Engineer: What is the target, and what is the starting point?

Analyst: The target is a BspA family leucine-rich repeat surface protein from Campylobacter; the sequence shown may be one domain of it.

Target sequence: SGCKFFNEDIETWDVSHVVDMAWMFYNCTSFNQPLGDWDVSGVENMDSMFEHCTFFNQDLSSWDVSKVENMERMFSGCENFNQPLGGWDVSSVKNMKGMFDNCKTFNQDISGWDVSSVKNMGAMFAGCKNFNQDLSSWNVSNVESMFSMFKGCTSFNQPLNDWDVSRARYMSWMFLGCKTFNQDISSWDVRNVEYMEDMFENCPIDNSNKPSQEQSSIKRNKL

Starting binder, the first template: MSIPELFEEYEKLLNELEKRGDEMARHYKAVYRLADDLYRRGQHLKQVKKIAKKVIEIMKERLK

In silico complex, binder last:
Amino acid sequence: SGCKFFNEDIETWDVSHVVDMAWMFYNCTSFNQPLGDWDVSGVENMDSMFEHCTFFNQDLSSWDVSKVENMERMFSGCENFNQPLGGWDVSSVKNMKGMFDNCKTFNQDISGWDVSSVKNMGAMFAGCKNFNQDLSSWNVSNVESMFSMFKGCTSFNQPLNDWDVSRARYMSWMFLGCKTFNQDISSWDVRNVEYMEDMFENCPIDNSNKPSQEQSSIKRNKL
Amino acid sequence: MSIPELFEEYEKLLNELEKRGDEMARHYKAVYRLADDLYRRGQHLKQVKKIAKKVIEIMKERLK
Repeated sequence: SGCKFFNEDIETWDVSHVVDMAWMFYNCTSFNQPLGDWDVSGVENMDSMFEHCTFFNQDLSSWDVSKVENMERMFSGCENFNQPLGGWDVSSVKNMKGMFDNCKTFNQDISGWDVSSVKNMGAMFAGCKNFNQDLSSWNVSNVESMFSMFKGCTSFNQPLNDWDVSRARYMSWMFLGCKTFNQDISSWDVRNVEYMEDMFENCPIDNSNKPSQEQSSIKRNKL
Repeated sequence: MSIPELFEEYEKLLNELEKRGDEMARHYKAVYRLADDLYRRGQHLKQVKKIAKKVIEIMKERLK
């Protein structure tokens, strides 16, 4: 790729004063340098930081990400990324759209994350073929968009019945291609969902496990 | 070339890539911002100079 100008010395750089790391390693397809010692505690924006770093698989568990508000597409296209992130304090993050999109090997325990500030989880795990972690404890009550969230998560089959999805408006393609998913989510309050196109296409979920359909939730006929 | 002179050339090339809508422009802009910050703090100056020269070379190739 076009990022060969980053050499072994970059891990020793003092980045402790940096606030914005958006796009820093965007499309650096061969990048795989150990950044665990970087002091990122002042960073607020990691939008697309490692997007399309196809070979990237370095341990970032020591990072203090407690001030980060935006992790949109942070690891999108990191096809080999599978490092522990469960210790991250993500309580300030508002946007996780596409965060692990196409992270084909990713399957790390993030059940302990405080995601209560997140508003957008669209495509968060899209294409995460190996992902099968228990997210039942997540507080998703502020999430407005879940479109494609588990699209193509062929291994995902974890209980989600306790999720409060009453604020969600977008659920199109949420479980499209989830080849093993069959959990009871009939209790979900989807009355505010406006878009549910192909939510369960190519998904083996039993009809009795699907949410009740409410007429006020579906507006697609007016397009 | 001095680092300020390299940064001046870097900015010119970056502006041209942005005019073309080149997808890598945001990445080179992020690299520039980090390099400039390190320069202002007097940190890693040999590496800042090397990176600036290298990215300038890459941007010139993309603009051909």

Every structure and binding effect discussed here is a computed estimate, not a measurement, and only experiments could confirm it.

Engineer: Round one changes two arginines on the binder's helix 2, Arg33Gly and Arg41Lys. Does the pair strengthen how the binder holds onto the target?

Analyst: No, binding is predicted to get much weaker, so the template stays as it is. Binder Arg33 forms a salt bridge with target Asp20, and Gly33 has no steady contact. Lys41 still packs against target His17, as Arg41 does. The lost charge pairing is the likelier cause, though the two mutations aren't separated.

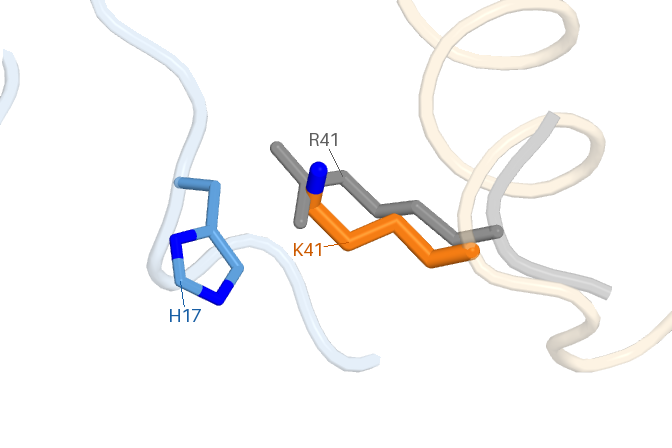
Close-up of Arg41Lys on the binder, with the old side chain gray, the new one orange and target His17 blue. Each close-up shows one of several predicted models, with close polar atoms joined by dashes; the description keeps to bonds found in a majority of the models.

Engineer: Next come Ile51Met and Lys54Gln, both on helix 3. How would they change the interaction with the target?

Analyst: They would strengthen it, by prediction, and both enter the template. Ile51 packs on target Phe5 and Trp13; Met51 keeps both and adds Phe6. Gln54 stays against Phe5, where Lys54 was. Binder Ala30 also gains contact with target Trp23. A long, nonpolar methionine probably suits this aromatic patch, but the gain belongs to the pair.

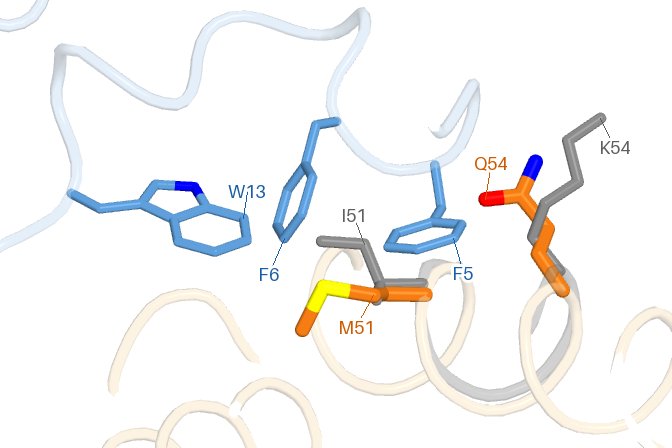
Close-up of Ile51Met and Lys54Gln on the binder, with target Phe5, Phe6 and Trp13.

Engineer: Round three combines Glu23Ala and Gln43Glu, in loops, with Ala30Val and Leu34Tyr on helix 2. Does this set render the binder less effective at binding the target?

Analyst: Yes, much less effective, the predictions say, and the template is unchanged. In it, Ala30 touches target Trp23 and Met24, Leu34 packs on Trp13 and Met24, and Gln43 hydrogen-bonds to Asp14. Glu23 makes only marginal contact with Tyr26 and Asn27. The model can't place the variant reliably, so its new contacts are unknown. Glu43 would put a negative charge near acidic Asp14, which may hurt, but no single mutation can be blamed.

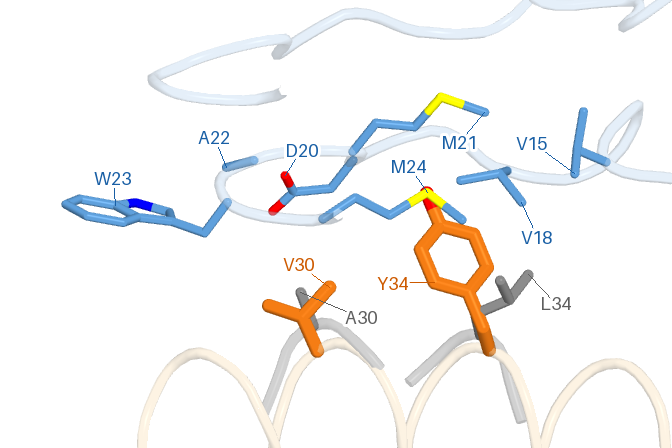
Close-up of Leu34Tyr and Ala30Val on the binder, with target Val15, Val18, Asp20, Met21, Ala22, Trp23 and Met24.

Engineer: Now Glu23Lys, Met24Gly, Arg41Glu and His44Leu. Answer with up, down, or flat: how does this variant affect binding?

Analyst: Down, and by a large margin in the predictions; the template holds. Binder Met24 packs on target Tyr26 and Asn27, while Arg41 packs on and hydrogen-bonds to His17. His44, in the loop between helices 2 and 3, packs on Trp13 and hydrogen-bonds to the backbone of Asp14. Again the variant has no dependable placement. Gly24 removes a nonpolar side chain from the interface, a plausible part of the loss, but four changes arrive together.

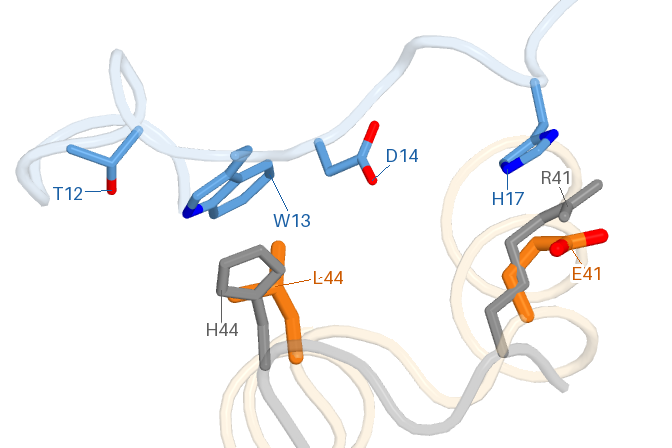
Close-up of His44Leu and Arg41Glu on the binder, with target Thr12, Trp13, Asp14 and His17.

Engineer: Round five pairs Arg26Gln with Leu34Met, both on helix 2. Would this variant bind the target weaker than the template, or stronger?

Analyst: Probably neither; the two are predicted to be roughly equal, and the template is kept. Gln26 still packs on target Trp23, as Arg26 does. Met34 keeps Trp13 and Met24 and adds Val15 and Met21. Elsewhere, binder Gln43 loses its hydrogen bond to Asp14 and Lys50 loses its packing on Glu8. Those losses may offset the new nonpolar contacts.

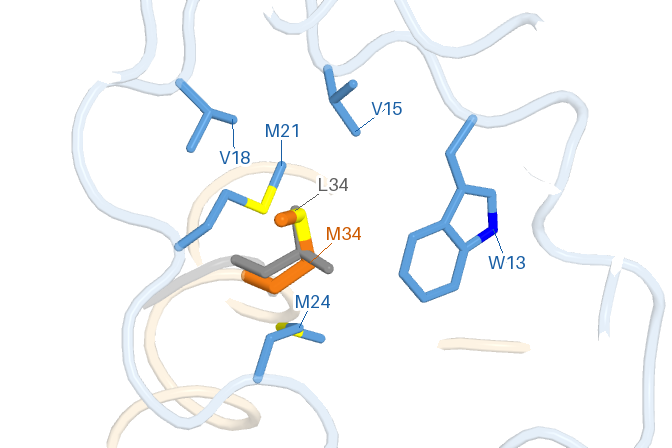
Close-up of Leu34Met on the binder, with target Trp13, Val15, Val18, Met21 and Met24.

Engineer: Say we engineer Met24His, Ala30Tyr, Lys50His and Val55Tyr into the binder. Gain, loss, or no real change in binding?

Analyst: A large loss, as modelled, so the template stands. Before the change, Met24 covers target Tyr26 and Asn27, Ala30 sits against Trp23 and Met24, Lys50 forms a salt bridge with Glu8, and Val55 packs on Phe5. The variant's pose is too uncertain to read new contacts from. Bulky Tyr30 in place of a small alanine may fit poorly, but the set doesn't isolate it.

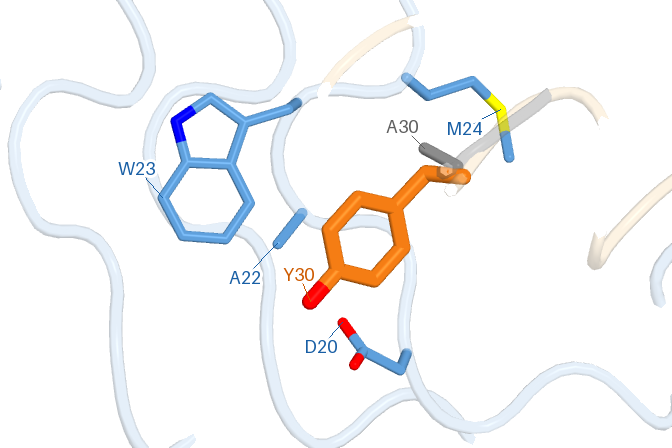
Close-up of Ala30Tyr on the binder, with target Asp20, Ala22, Trp23 and Met24.

Engineer: Round seven brings Glu23Ile, Arg26Glu, Arg33Lys and Val55Trp. Does it strengthen the binder's hold?

Analyst: No, binding is predicted to become much weaker, and the template remains. Yet some contacts grow: Ile23 packs on target Trp23 and Tyr26, and Trp55 reaches Phe6 as well as Phe5. Glu26 still touches Trp23. Against that, Lys33 loses the steady contact Arg33 has with Asp20, and Arg41 loses its hydrogen bond to His17, although Asp37 now packs there. The missing salt bridge may matter more than the added packing, but the mutations are confounded.

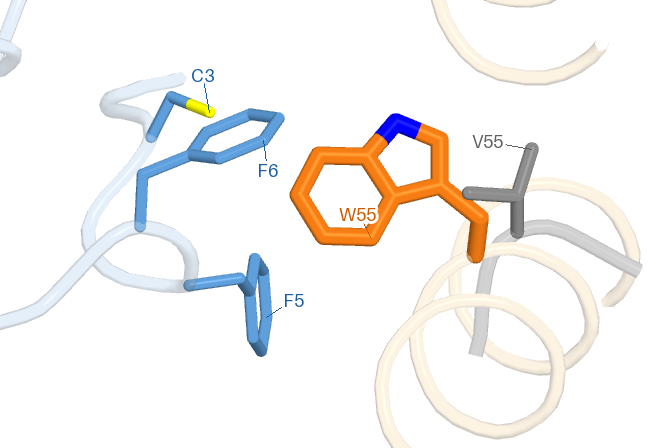
Close-up of Val55Trp on the binder, with target Cys3, Phe5 and Phe6.

Engineer: Val55Ala comes alone, on helix 3. How would it change the interaction with the target?

Analyst: It would weaken it, by a plain margin in the predictions, and Val55 stays in the template. Ala55 still touches target Phe5, but it is a smaller nonpolar side chain, which probably covers the ring less well. Nearby, Met51 loses Phe6 and Ala30 loses Trp23. Binder Arg26 also comes close to target Arg73, a pairing of like charges.

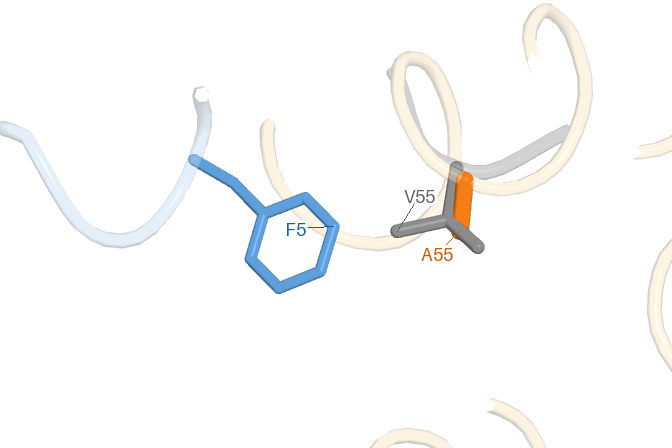
Close-up of Val55Ala on the binder, with target Phe5.

Engineer: Next are Leu13Val on helix 1 and Lys29Glu, Asp36Asn and Arg41Gly on helix 2. Do they render the binder less effective?

Analyst: Yes, less effective by prediction, and the template doesn't change. Positions 13, 29 and 36 have no steady target contact before or after. Arg41 packs on and hydrogen-bonds to target His17, and Gly41 does neither. Losing that side chain is the only visible reason, though the silent positions could contribute in ways the contacts don't show.

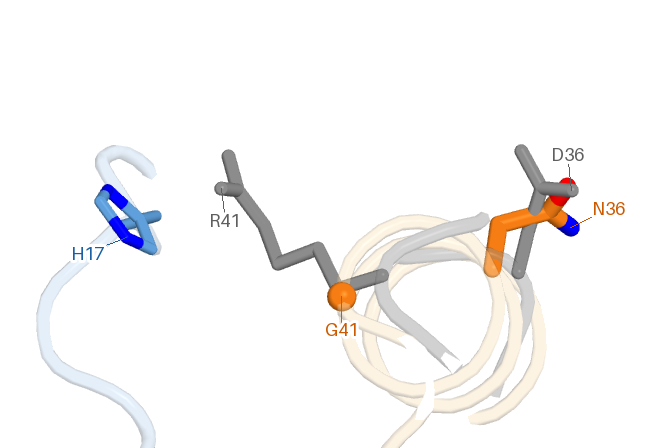
Close-up of Arg41Gly and Asp36Asn on the binder, with target His17.

Engineer: Round ten has Glu8Lys on helix 1, Ala35Leu and Asp37Tyr on helix 2, and Ile58Glu on helix 3. Up, down, or flat?

Analyst: Up, according to the predictions, and all four join the template. Asp37 only grazes target His17 and Val18. Tyr37 packs on Asp14, Val15, His17 and Val18, and hydrogen-bonds to the backbone of Asp14 and His17. Glu58 still packs on Phe5, as Ile58 did, while positions 8 and 35 stay clear of the target. Binder Gln47 gains a hydrogen bond to the backbone of Asp9; Arg41 and Gln43 lose theirs to His17 and Asp14. Tyrosine's mix of aromatic ring and polar group plausibly helps, but the credit is shared.

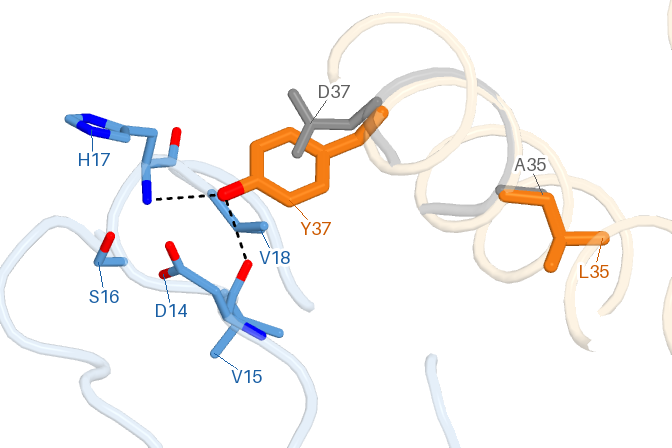
Close-up of Asp37Tyr and Ala35Leu on the binder, with target Asp14, Val15, Ser16, His17 and Val18.

Engineer: His27Arg is a single mutation on helix 2. Would it bind the target weaker than the template, or stronger?

Analyst: Weaker, most likely, and by a lot; His27 is retained. It packs on target Cys3, Phe5, Phe25 and Tyr26, and hydrogen-bonds to the backbone of Trp23 and Met24. Arg27 keeps Cys3 and Tyr26 and adds Cys28, but its hydrogen bond moves to the backbone of Tyr26, and both phenylalanines are lost. Around it, Val31 and Glu58 lose Phe5. A longer, charged side chain seems a poor substitute for histidine's aromatic ring here.

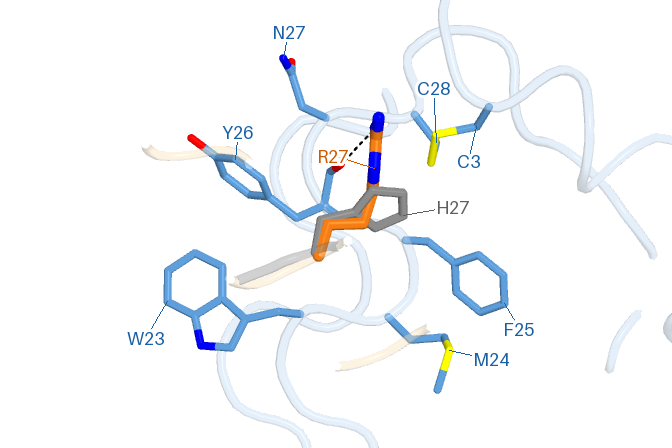
Close-up of His27Arg on the binder, with target Cys3, Trp23, Met24, Phe25, Tyr26, Asn27 and Cys28.

Engineer: Say we engineer Val31Gly and Arg33Lys into helix 2. Gain, loss, or no real change?

Analyst: A plain loss, by prediction, so neither is carried forward. Val31 packs on target Phe5 and Phe6; Gly31 has no steady contact. Lys33 makes only faint contact with Asp20 in place of Arg33's salt bridge. His27 and Leu34 pick up Phe6, but Ala30 loses Met24 and Glu58 loses Phe5. Removing a nonpolar side chain and weakening a charge pairing could each cost binding; the pair can't say which costs more.

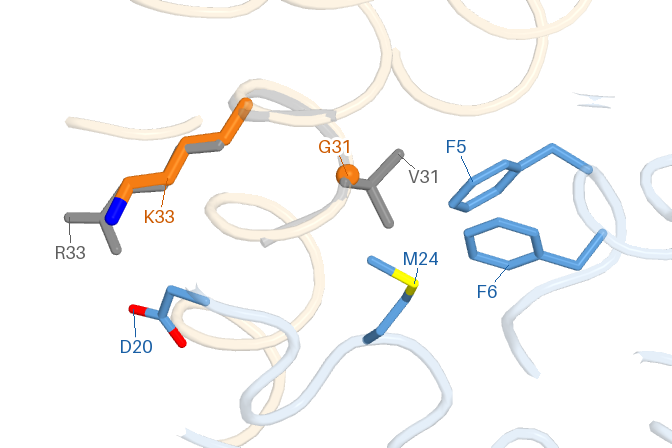
Close-up of Val31Gly and Arg33Lys on the binder, with target Phe5, Phe6, Asp20 and Met24.

Engineer: Round thirteen tries Glu23Asp and Arg26Ser. Does this pair strengthen binding?

Analyst: No, binding is predicted to stay roughly where it was, and the template is kept. Asp23 only skims target Tyr26, much as Glu23 skims Tyr26 and Asn27. Ser26 still packs on Trp23. His27 loses Cys3 and Gln47 loses its hydrogen bond to the backbone of Asp9, without a clear net cost. Arg26's charge seems to contribute little.

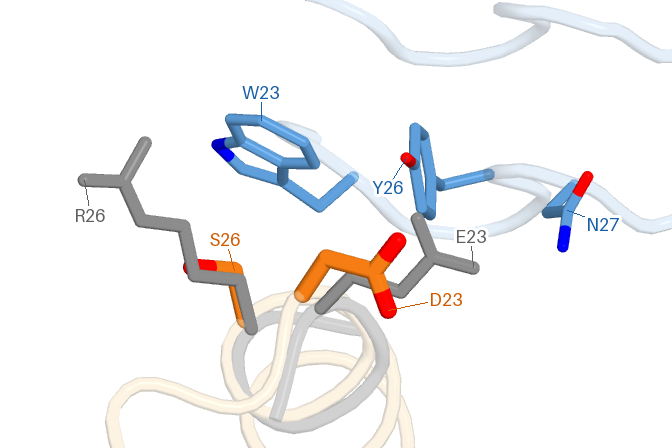
Close-up of Arg26Ser and Glu23Asp on the binder, with target Trp23, Tyr26 and Asn27.

Engineer: Now Tyr37Phe on helix 2 with Val55Glu on helix 3. How would they change the interaction?

Analyst: They would weaken it greatly, the model suggests, and the template stays put. Phe37 packs only on target His17, losing Tyr37's hydrogen bonds to the backbone of Asp14 and His17 and its packing on Asp14, Val15 and Val18. Glu55 has no steady contact where Val55 met Phe5. His27, Val31 and Glu58 lose Phe5 too. A lost polar group at 37 and an added charge at 55 are both plausible causes, but they aren't separated.

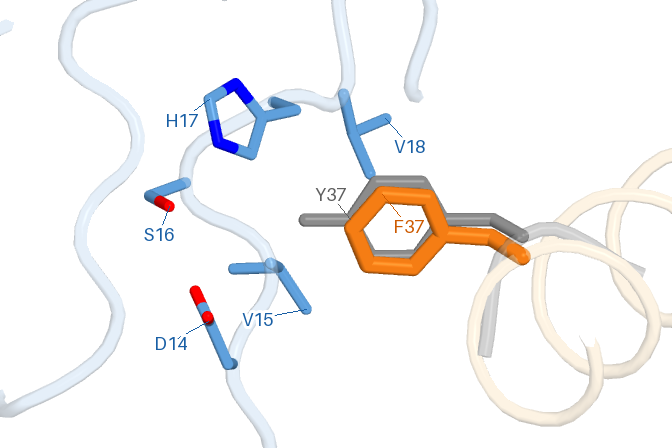
Close-up of Tyr37Phe on the binder, with target Asp14, Val15, Ser16, His17 and Val18.

Engineer: Leu34Met returns, this time alone on the current template. Does it render the binder less effective?

Analyst: No, more effective by prediction, and it enters the template. Leu34 packs on target Trp13 and Met24; Met34 keeps both and adds Val15, Val18 and Met21. Gln43 gains a hydrogen bond to the backbone of Asp14, while Ala30 loses Met24. The longer, flexible nonpolar side chain likely suits this patch. Its earlier test came with Arg26Gln on a different template, and the contacts don't settle why that result was flat.

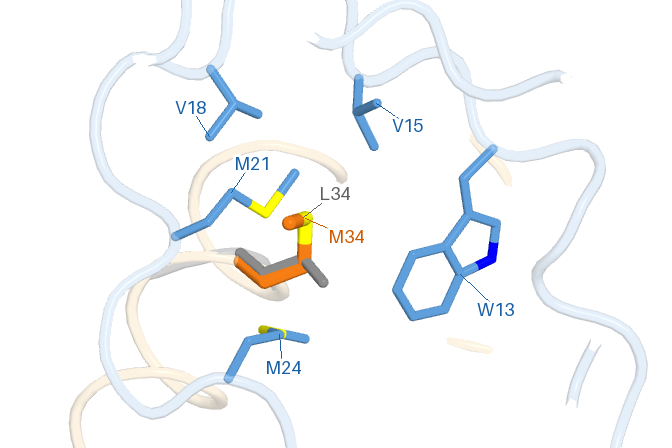
Close-up of Leu34Met on the binder, with target Trp13, Val15, Val18, Met21 and Met24.

Engineer: Which design ends up best?

Analyst: This last template does, and it is predicted to bind far more strongly than the start. It carries Glu8Lys, Leu34Met, Ala35Leu, Asp37Tyr, Ile51Met, Lys54Gln and Ile58Glu.

Final binder: MSIPELFKEYEKLLNELEKRGDEMARHYKAVYRMLDYLYRRGQHLKQVKKMAKQVIEEMKERLK

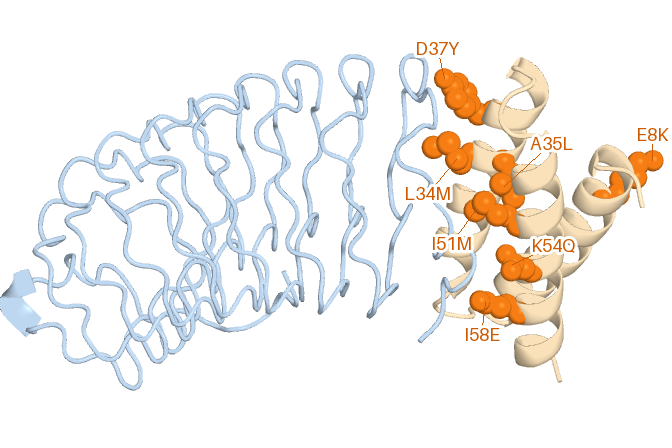
The whole final complex, with the target pale blue, the binder pale orange and the side chains that differ from the start shown as orange spheres.

Engineer: So what does this target want from a binder?

Analyst: The predictions favor nonpolar side chains facing target Phe5, Phe6 and Trp13: Val31, Met51 and Val55. Position 55 has the clearest case, since trimming it to alanine alone costs binding, and tyrosine, tryptophan and glutamate all appear in losing sets. The edge of Phe5 is more forgiving: Gln54 and Glu58 both sit there in improved designs. At position 34, methionine is favored for reaching Trp13, Val15, Val18, Met21 and Met24.

Polar groups matter where they meet a partner. His27, tested alone, is best left as histidine. Tyr37 looks valuable for combining packing with hydrogen bonds to the backbone of Asp14 and His17, though it was never isolated. Arg33 opposite Asp20 is worth keeping, as every set replacing it loses, lysine included. Lys50 opposite Glu8 and Arg41 beside His17 deserve the same caution, on thinner evidence. Position 26 tolerates glutamine or serine against Trp23.

What to avoid is glycine at contact positions, negative charge at 55 and, more tentatively, larger side chains at Ala30. Nor should extra contacts be trusted by themselves: Trp55 gains some in a set that still loses badly.